Biochemist: This site on a bacterial XRE family transcriptional regulator mixes oily side chains with charged groups and exposed backbone. How does a binder cover the greasy parts while satisfying the polar groups it takes away from water?

The target sequence is: MSESISPLTNYGERIRTLRNRQGMELEQLAELTETTPEMMNRIERSLAHPSFSMIERMARVLGVPYEHLLRDIWPAQMIFQQEEDQKIIDLPSS

The starting minibinder, 93 residues long, is: DINLPFLLKWLKFFSEKQLQQMVDYAEKHGDPDSQEHIINMIELQFLLGLKKHGSIEKALKYVKKFGKKKYKNSKKRQKIFNKAYKELKKEAQ

Structural biologist: We can compare each candidate with the incumbent, the best design so far, on which its substitutions are made. All structures and outcomes here are computed predictions, not measurements.

Biochemist: In the binder, Gln18 grazes the target around Met78, while Glu43 hydrogen-bonds to the backbone of target Phe52 and Ser53. What do Gln18→Leu and Glu43→Ala do to affinity?

Structural biologist: They lower predicted affinity sharply, and no reliable pose emerges. Alanine cannot make glutamate's hydrogen bonds, a plausible cause, though this pair alone cannot assign blame.

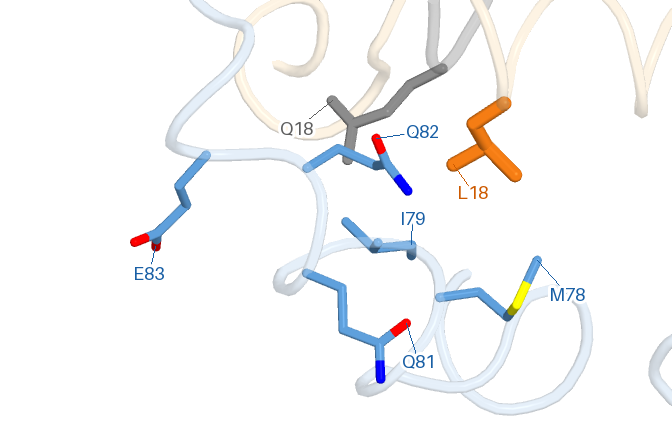
Binder Gln18→Leu near target Met78, Ile79, Gln81 and Gln82, with the old side chain gray, the new one orange and target residues blue. Here and below, any dashes link polar atoms that lie close in one sampled model; the text follows the consensus of the predictions, so the two can differ.

Biochemist: Binder Asp1 bonds through its backbone to target Arg57. Binder Glu36 hydrogen-bonds to target Ser51 and lies against Met39, Pro50 and Met54. Any binding penalty from Asp1→Pro with Glu36→Tyr?

Structural biologist: Yes, a predicted penalty. The proline keeps the backbone bond, but the tyrosine retains only target Met39. The binder shifts, and its Asp31 loses a salt bridge to target Arg42. Glutamate's bonds may help hold it in register.

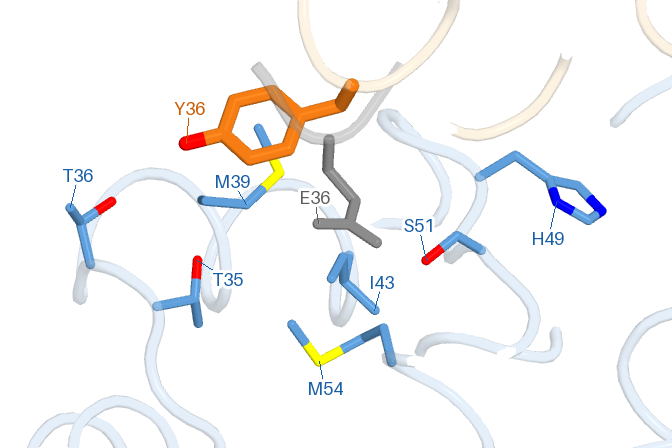
Binder Glu36→Tyr near target Met39, Ser51 and Met54.

Biochemist: Would Gln18→Leu alone, at that glancing contact around target Met78, help or hurt?

Structural biologist: Neither, really, in the prediction, so the incumbent stays. Leucine brushes target Met78, and binder Phe14 loses target Ile79. This points to Glu43→Ala as the damaging half of the earlier pair.

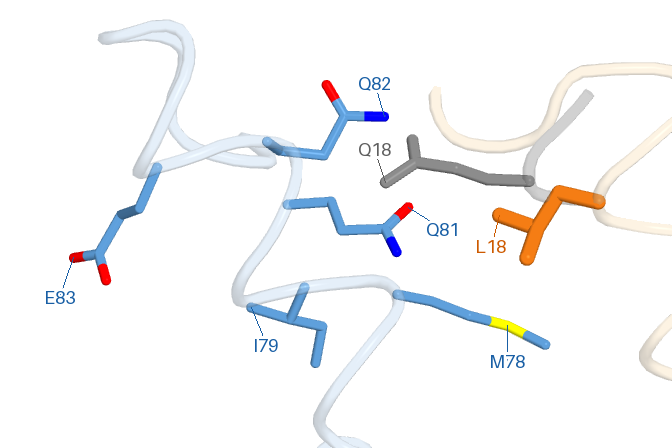
Binder Gln18→Leu beside target Met78, Ile79 and Gln81.

Biochemist: Binder Pro5 has no lasting contact, while Tyr25 rests on target Trp74, Pro75 and Met78. With Pro5→Gln and Tyr25→Arg, does the binder become less sticky?

Structural biologist: Yes, less sticky as modelled. The glutamine stays uninvolved, and the arginine lies against target His49 in a shifted pose. The nonpolar patch it leaves probably suits an aromatic ring better than a charge.

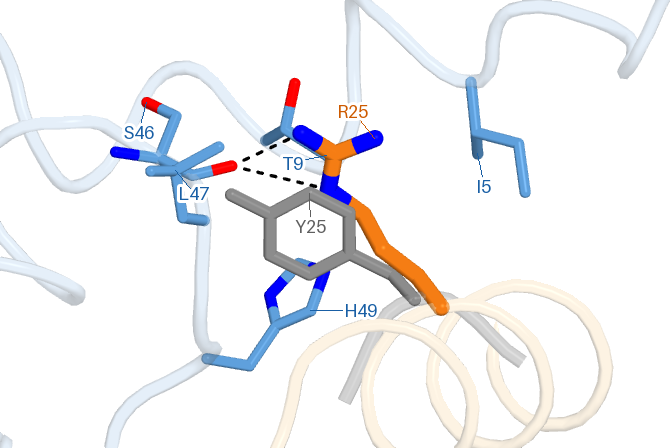
Binder Tyr25→Arg near target Ile5, Leu47 and His49, with the old binder laid onto the new pose.

Biochemist: Binder Glu36 and Glu43 hydrogen-bond along target residues Ser51 to Ser53. Is the candidate with Glu36→Trp and Glu43→Tyr predicted to bind more strongly?

Structural biologist: No, it appears to bind far more weakly, with no dependable pose. Bulky rings are probably poor replacements for carboxylates, which readily accept hydrogen bonds from backbone amides and serine hydroxyls.

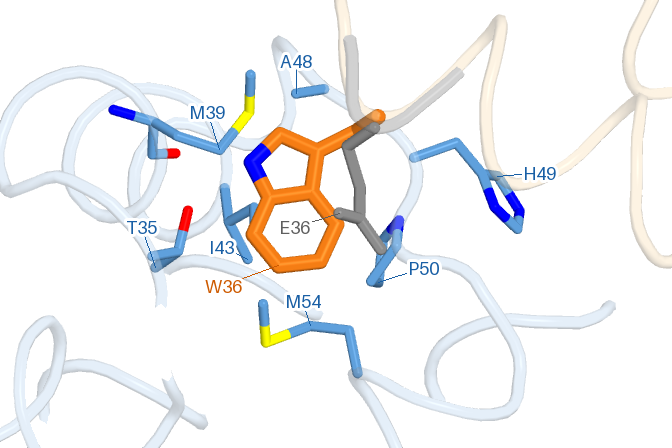
Binder Glu36→Trp near target Met39, Pro50 and Met54, with the variant laid onto the incumbent's pose.

Biochemist: Binder Met22 nestles among target Phe52, Trp74, Met78 and Ile79. What does Met22→Gln do to affinity, alongside Pro5→Ala away from the contacts?

Structural biologist: The pair greatly lowers computed affinity and leaves the binder's placement uncertain. Glutamine is about methionine's size, so the likely trouble is a polar amide in a greasy hollow, though the proline change could contribute.

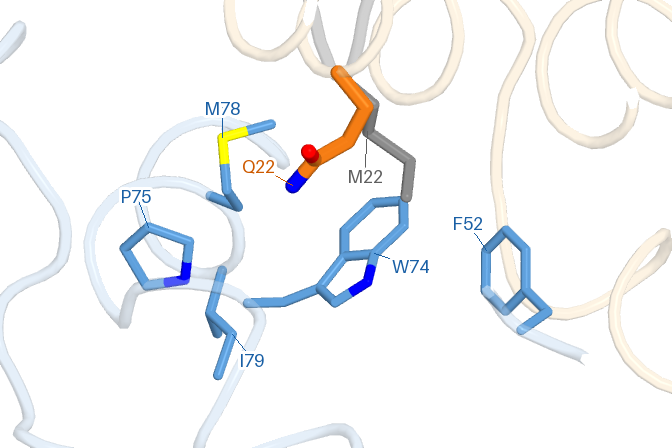
Binder Met22→Gln among target Phe52, Trp74, Met78 and Ile79.

Biochemist: Any penalty from Glu36→Lys and Glu91→Asn? The first glutamate bonds to target Ser51, and the second has no steady partner.

Structural biologist: Yes, a large predicted penalty, and no trustworthy pose. Lysine reverses the charge and cannot accept hydrogen bonds, making binder position 36 the likelier cause.

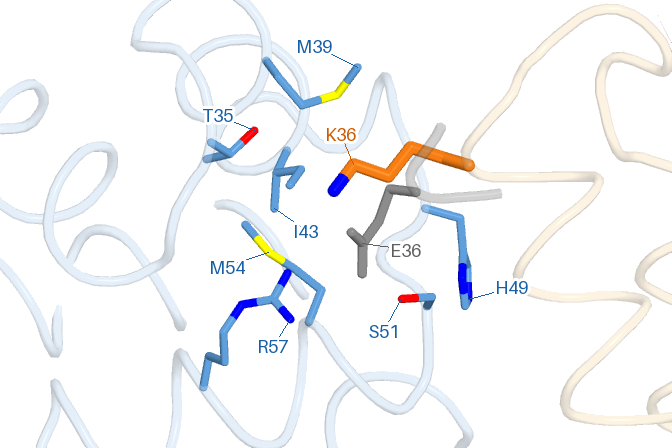
Binder Glu36→Lys near target Met39, Ser51, Met54 and Arg57.

Biochemist: Would Pro5→Tyr with Glu43→Gln help or hurt? The proline is free of the target, while the glutamate holds target Phe52 and Ser53.

Structural biologist: Hurt, by prediction. The tyrosine finds no partner and the glutamine keeps the same contacts, although backbone bonds at the binder's amino terminus rearrange. A neutral amide may accept hydrogen bonds less strongly than a carboxylate, but neither substitution is isolated.

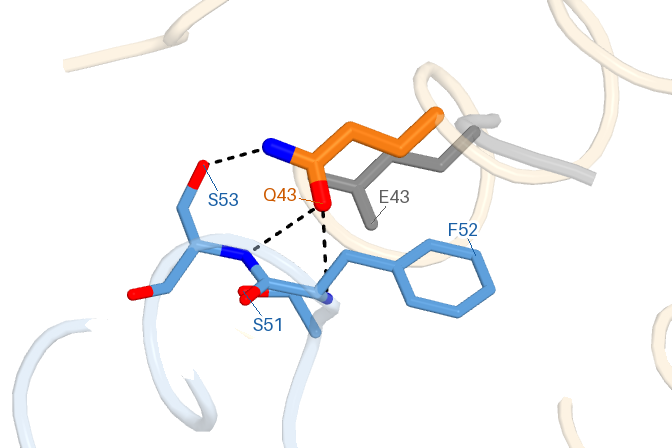
Binder Glu43→Gln beside target Ser51, Phe52 and Ser53.

Biochemist: Binder Met22 sits against target Phe52 and Trp74, and binder Asn40 hydrogen-bonds to target His49. Do Met22→Gln and Asn40→Ser make the binder less sticky?

Structural biologist: Yes, far less sticky in the prediction, with no settled pose. Both candidates carrying Met22→Gln fare badly, suggesting that position needs nonpolar packing. Serine may also be too short to replace asparagine.

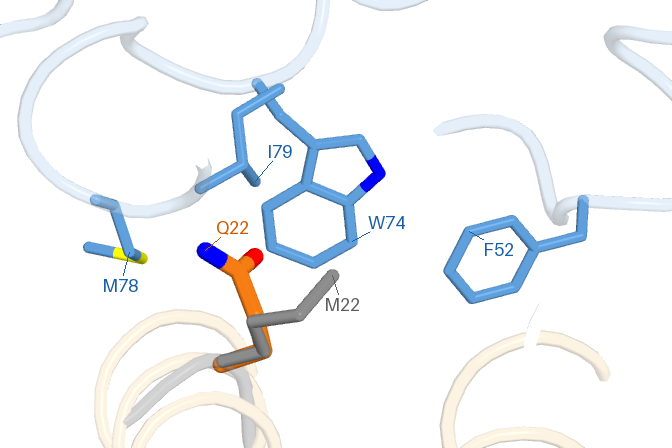
Binder Met22→Gln near target Phe52, Trp74, Met78 and Ile79, with the variant laid onto the incumbent's pose.

Biochemist: Neither Phe13 nor Glu91 of the binder touches the target consistently. Is the candidate with Phe13→Arg and Glu91→Ser predicted to bind more strongly?

Structural biologist: Yes, it appears to bind far more strongly, and becomes the incumbent. The arginine skims target Tyr66, Glu67, Asp85 and Ile88, while the serine stays clear. Binder Gln18 gains a hydrogen bond to the backbone of target Met78. Positive charge near acidic residues may help, but such light contacts don't explain so large a gain.

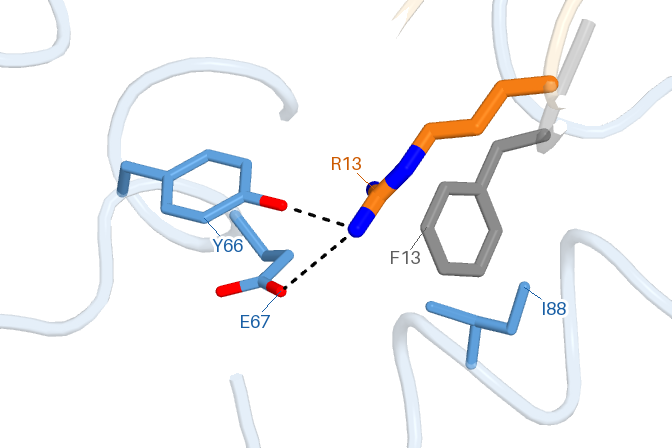
Binder Phe13→Arg near target Tyr66, Glu67 and Ile88.

Biochemist: Binder Asp1 sits near the like charge of target Glu34, and binder Ala26 just reaches target Trp74. What do Asp1→Ser and Ala26→Leu do to affinity?

Structural biologist: They raise predicted affinity, and both carry forward. Serine keeps the backbone bond to target Arg57, and leucine packs against target His49 and Trp74. Binder Asn40 gains bonds to the backbone of target His49 and Pro50. Less repulsion, a filled gap or both could be responsible.

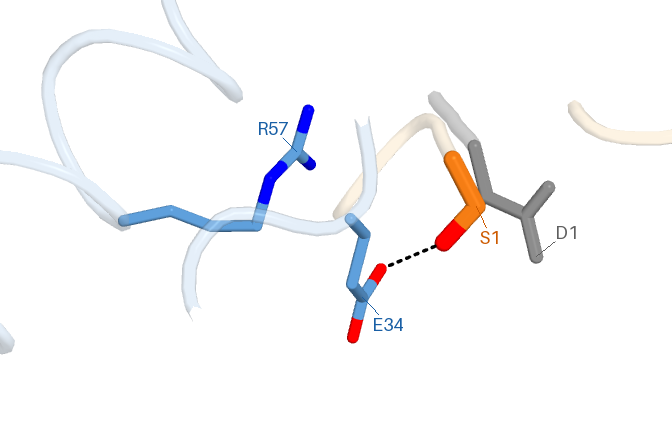
Binder Asp1→Ser beside target Glu34 and Arg57.

Biochemist: Binder Asn40 now has those bonds, and Phe6 lies against target Phe52, Glu56 and Tyr66. Any penalty from Phe6→Tyr with Asn40→Trp?

Structural biologist: Yes, a heavy one as computed. The tyrosine keeps only target Glu56. The tryptophan packs widely, including against target Pro50, Phe52 and Trp74, but asparagine's hydrogen bonds vanish. Added bulk apparently cannot repay what the pair gives up.

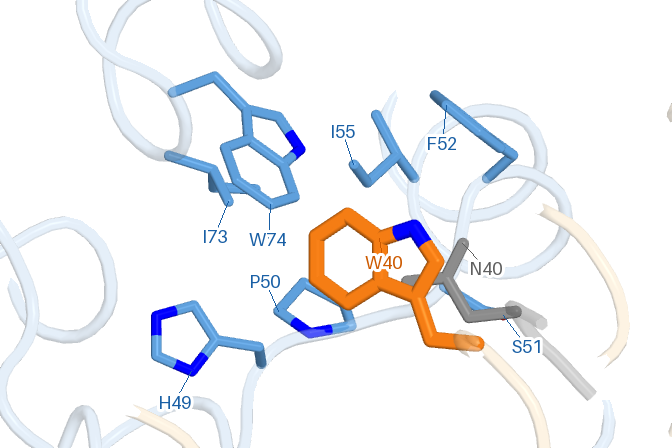
Binder Asn40→Trp among target His49, Pro50, Ser51, Phe52 and Trp74.

Biochemist: Binder Trp10 covers target Phe52, Tyr66 and Leu70. Would Trp10→Leu help or hurt?

Structural biologist: It is predicted to help, and joins the incumbent. Leucine keeps only target Phe52, but binder Lys9 now meets target Tyr66. Binder Asn3 bonds to target Glu56, and binder Arg13 to the backbone of target Ile79. The smaller side chain may let its neighbours settle closer.

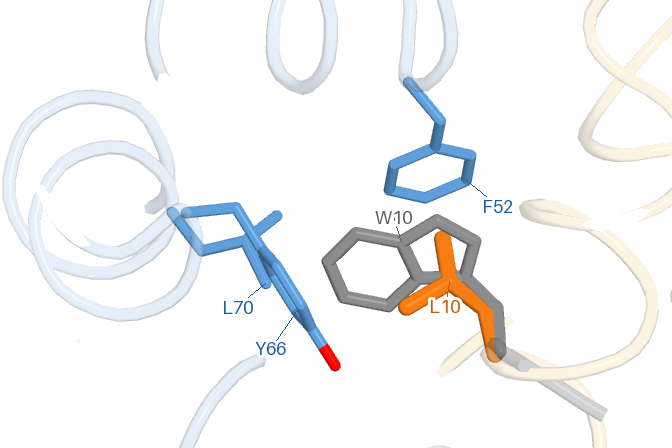
Binder Trp10→Leu near target Phe52, Tyr66 and Leu70.

Biochemist: Binder Lys28 grazes target Met1, and binder Gln78 has no regular contact. With Lys28→Glu and Gln78→Met, does the binder become less sticky?

Structural biologist: No, about equally sticky as modelled, so neither is kept. Neither new side chain engages the target, which probably explains why even a charge reversal is tolerated.

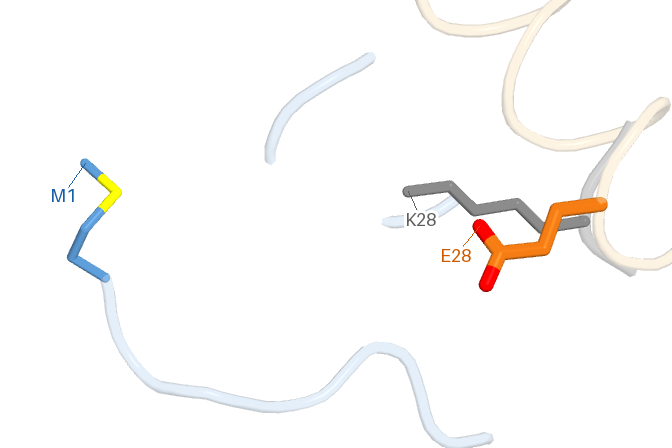
Binder Lys28→Glu near target Met1.

Biochemist: Binder Asn3 bonds to target Ser53 and Glu56, while binder Lys28 remains at the fringe. Are Asn3→Leu and Lys28→Tyr predicted to strengthen binding?

Structural biologist: No, it appears comparable, and the incumbent stands. Leucine keeps the backbone bond to target Ser53 and trades the Glu56 bond for packing. Tyrosine reaches target Ile5, while binder Lys9 loses target Tyr66. Gains and losses may cancel.

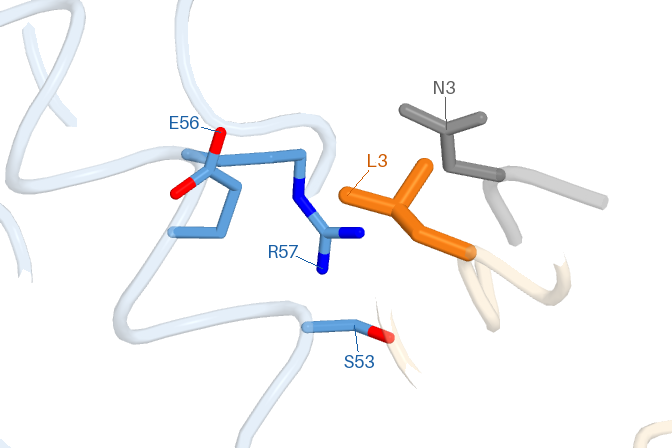
Binder Asn3→Leu beside target Ser53, Glu56 and Arg57.

Biochemist: Binder Glu43 bonds to target Phe52 and Ser53, and binder Leu44 leans on that same phenylalanine. What do Glu43→Tyr and Leu44→Glu do to affinity?

Structural biologist: They lower predicted affinity steeply. The tyrosine makes no lasting contact, and the binder's amino terminus loses hydrogen bonds. The new glutamate touches target Phe52 without taking over the old bonds, suggesting that the carboxylate needs exact placement.

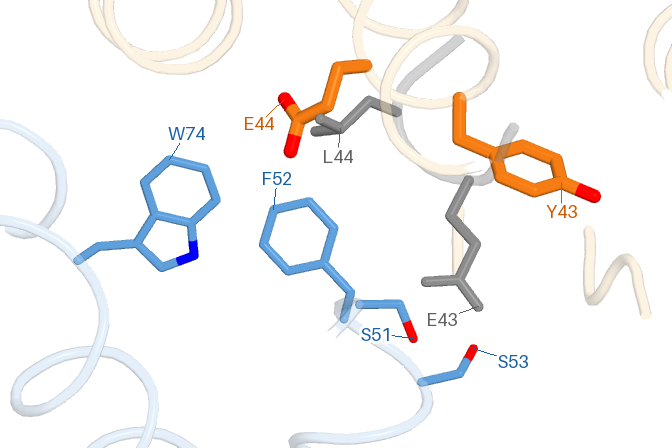
Binder Glu43→Tyr and Leu44→Glu near target Ser51, Phe52, Ser53 and Trp74.

Biochemist: Binder Glu16 has no stable contact with the target. Any penalty from Glu16→Arg?

Structural biologist: None predicted, and no bonus either, so it isn't adopted. Arginine also finds no partner, presumably lying too far away for its charge to matter.

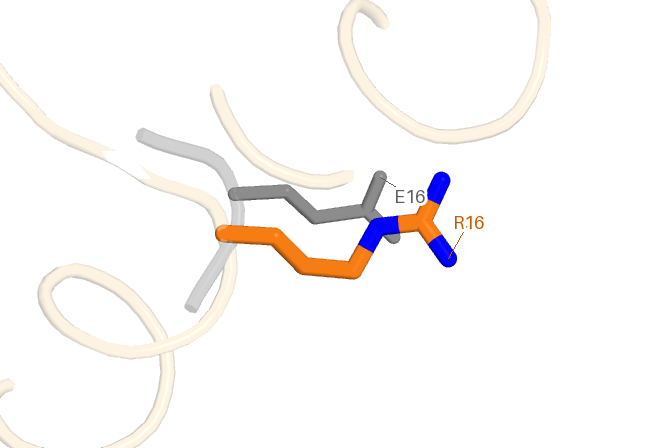
Binder Glu16→Arg, with no target residue close enough to draw.

Biochemist: Binder Met22 contacts target Phe52, Trp74 and Met78, and binder Leu26 spans target His49 and Trp74. Would Met22→Tyr with Leu26→Val help or hurt?

Structural biologist: Hurt, as computed. The pose shifts, each new residue keeps only target Trp74, and binder Arg13 and Gln18 lose their bonds to the target backbone. Tyrosine may be too bulky and rigid for the hollow, or valine too short.

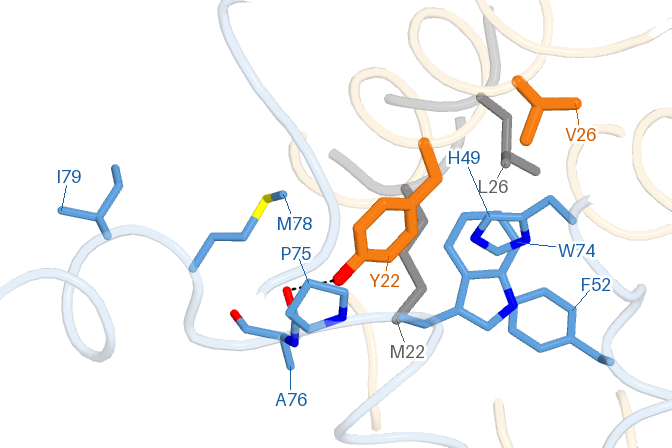
Binder Met22→Tyr and Leu26→Val near target His49, Phe52, Trp74 and Met78.

Biochemist: Which candidate ranks best overall?

Structural biologist: The one carrying Asp1→Ser, Trp10→Leu, Phe13→Arg, Ala26→Leu and Glu91→Ser. It ranks far above the start, with a confidently predicted interface.

Its sequence is: SINLPFLLKLLKRFSEKQLQQMVDYLEKHGDPDSQEHIINMIELQFLLGLKKHGSIEKALKYVKKFGKKKYKNSKKRQKIFNKAYKELKKSAQ

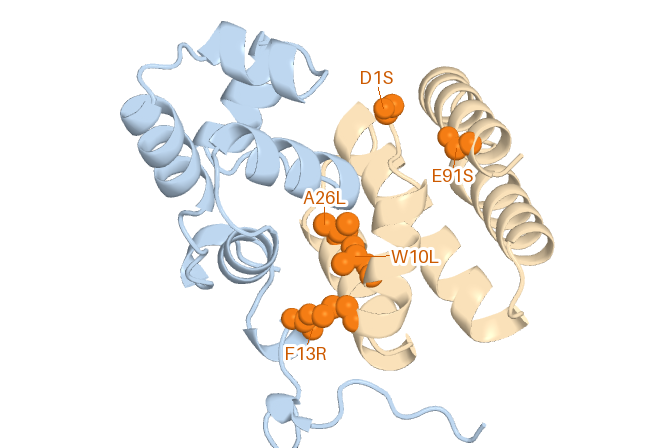
The whole final complex, with the target pale blue, the binder pale orange and side chains that differ from the start as orange spheres.

Biochemist: So what does this target want from a binder?

Structural biologist: The predictions favor precise hydrogen bonds beside well-fitted nonpolar packing. Binder Glu36, Asn40 and Glu43 line one helix face and bond to the target from His49 to Ser53, largely through its backbone. Binder Phe6, Leu7, Leu10, Phe14, Leu44 and Leu47 surround target Phe52, with leucine preferred over tryptophan at position 10. The binder's flexible Met22, aromatic Tyr25 and aliphatic Leu26 cover target Trp74.

At the rim, the favored binder has Asp31 paired with target Arg42, arginine at position 13 and a neutral residue near target Glu34, though those last two changes each come with a second substitution. Binder positions 16, 28 and 78 tolerate the changes tried without gaining from them.

Most of the evidence comes from paired substitutions, but the predictions argue against replacing the binder's carboxylates at 36 and 43, putting a large ring at 40, or bringing polar or charged side chains into the packing at 22 and 25.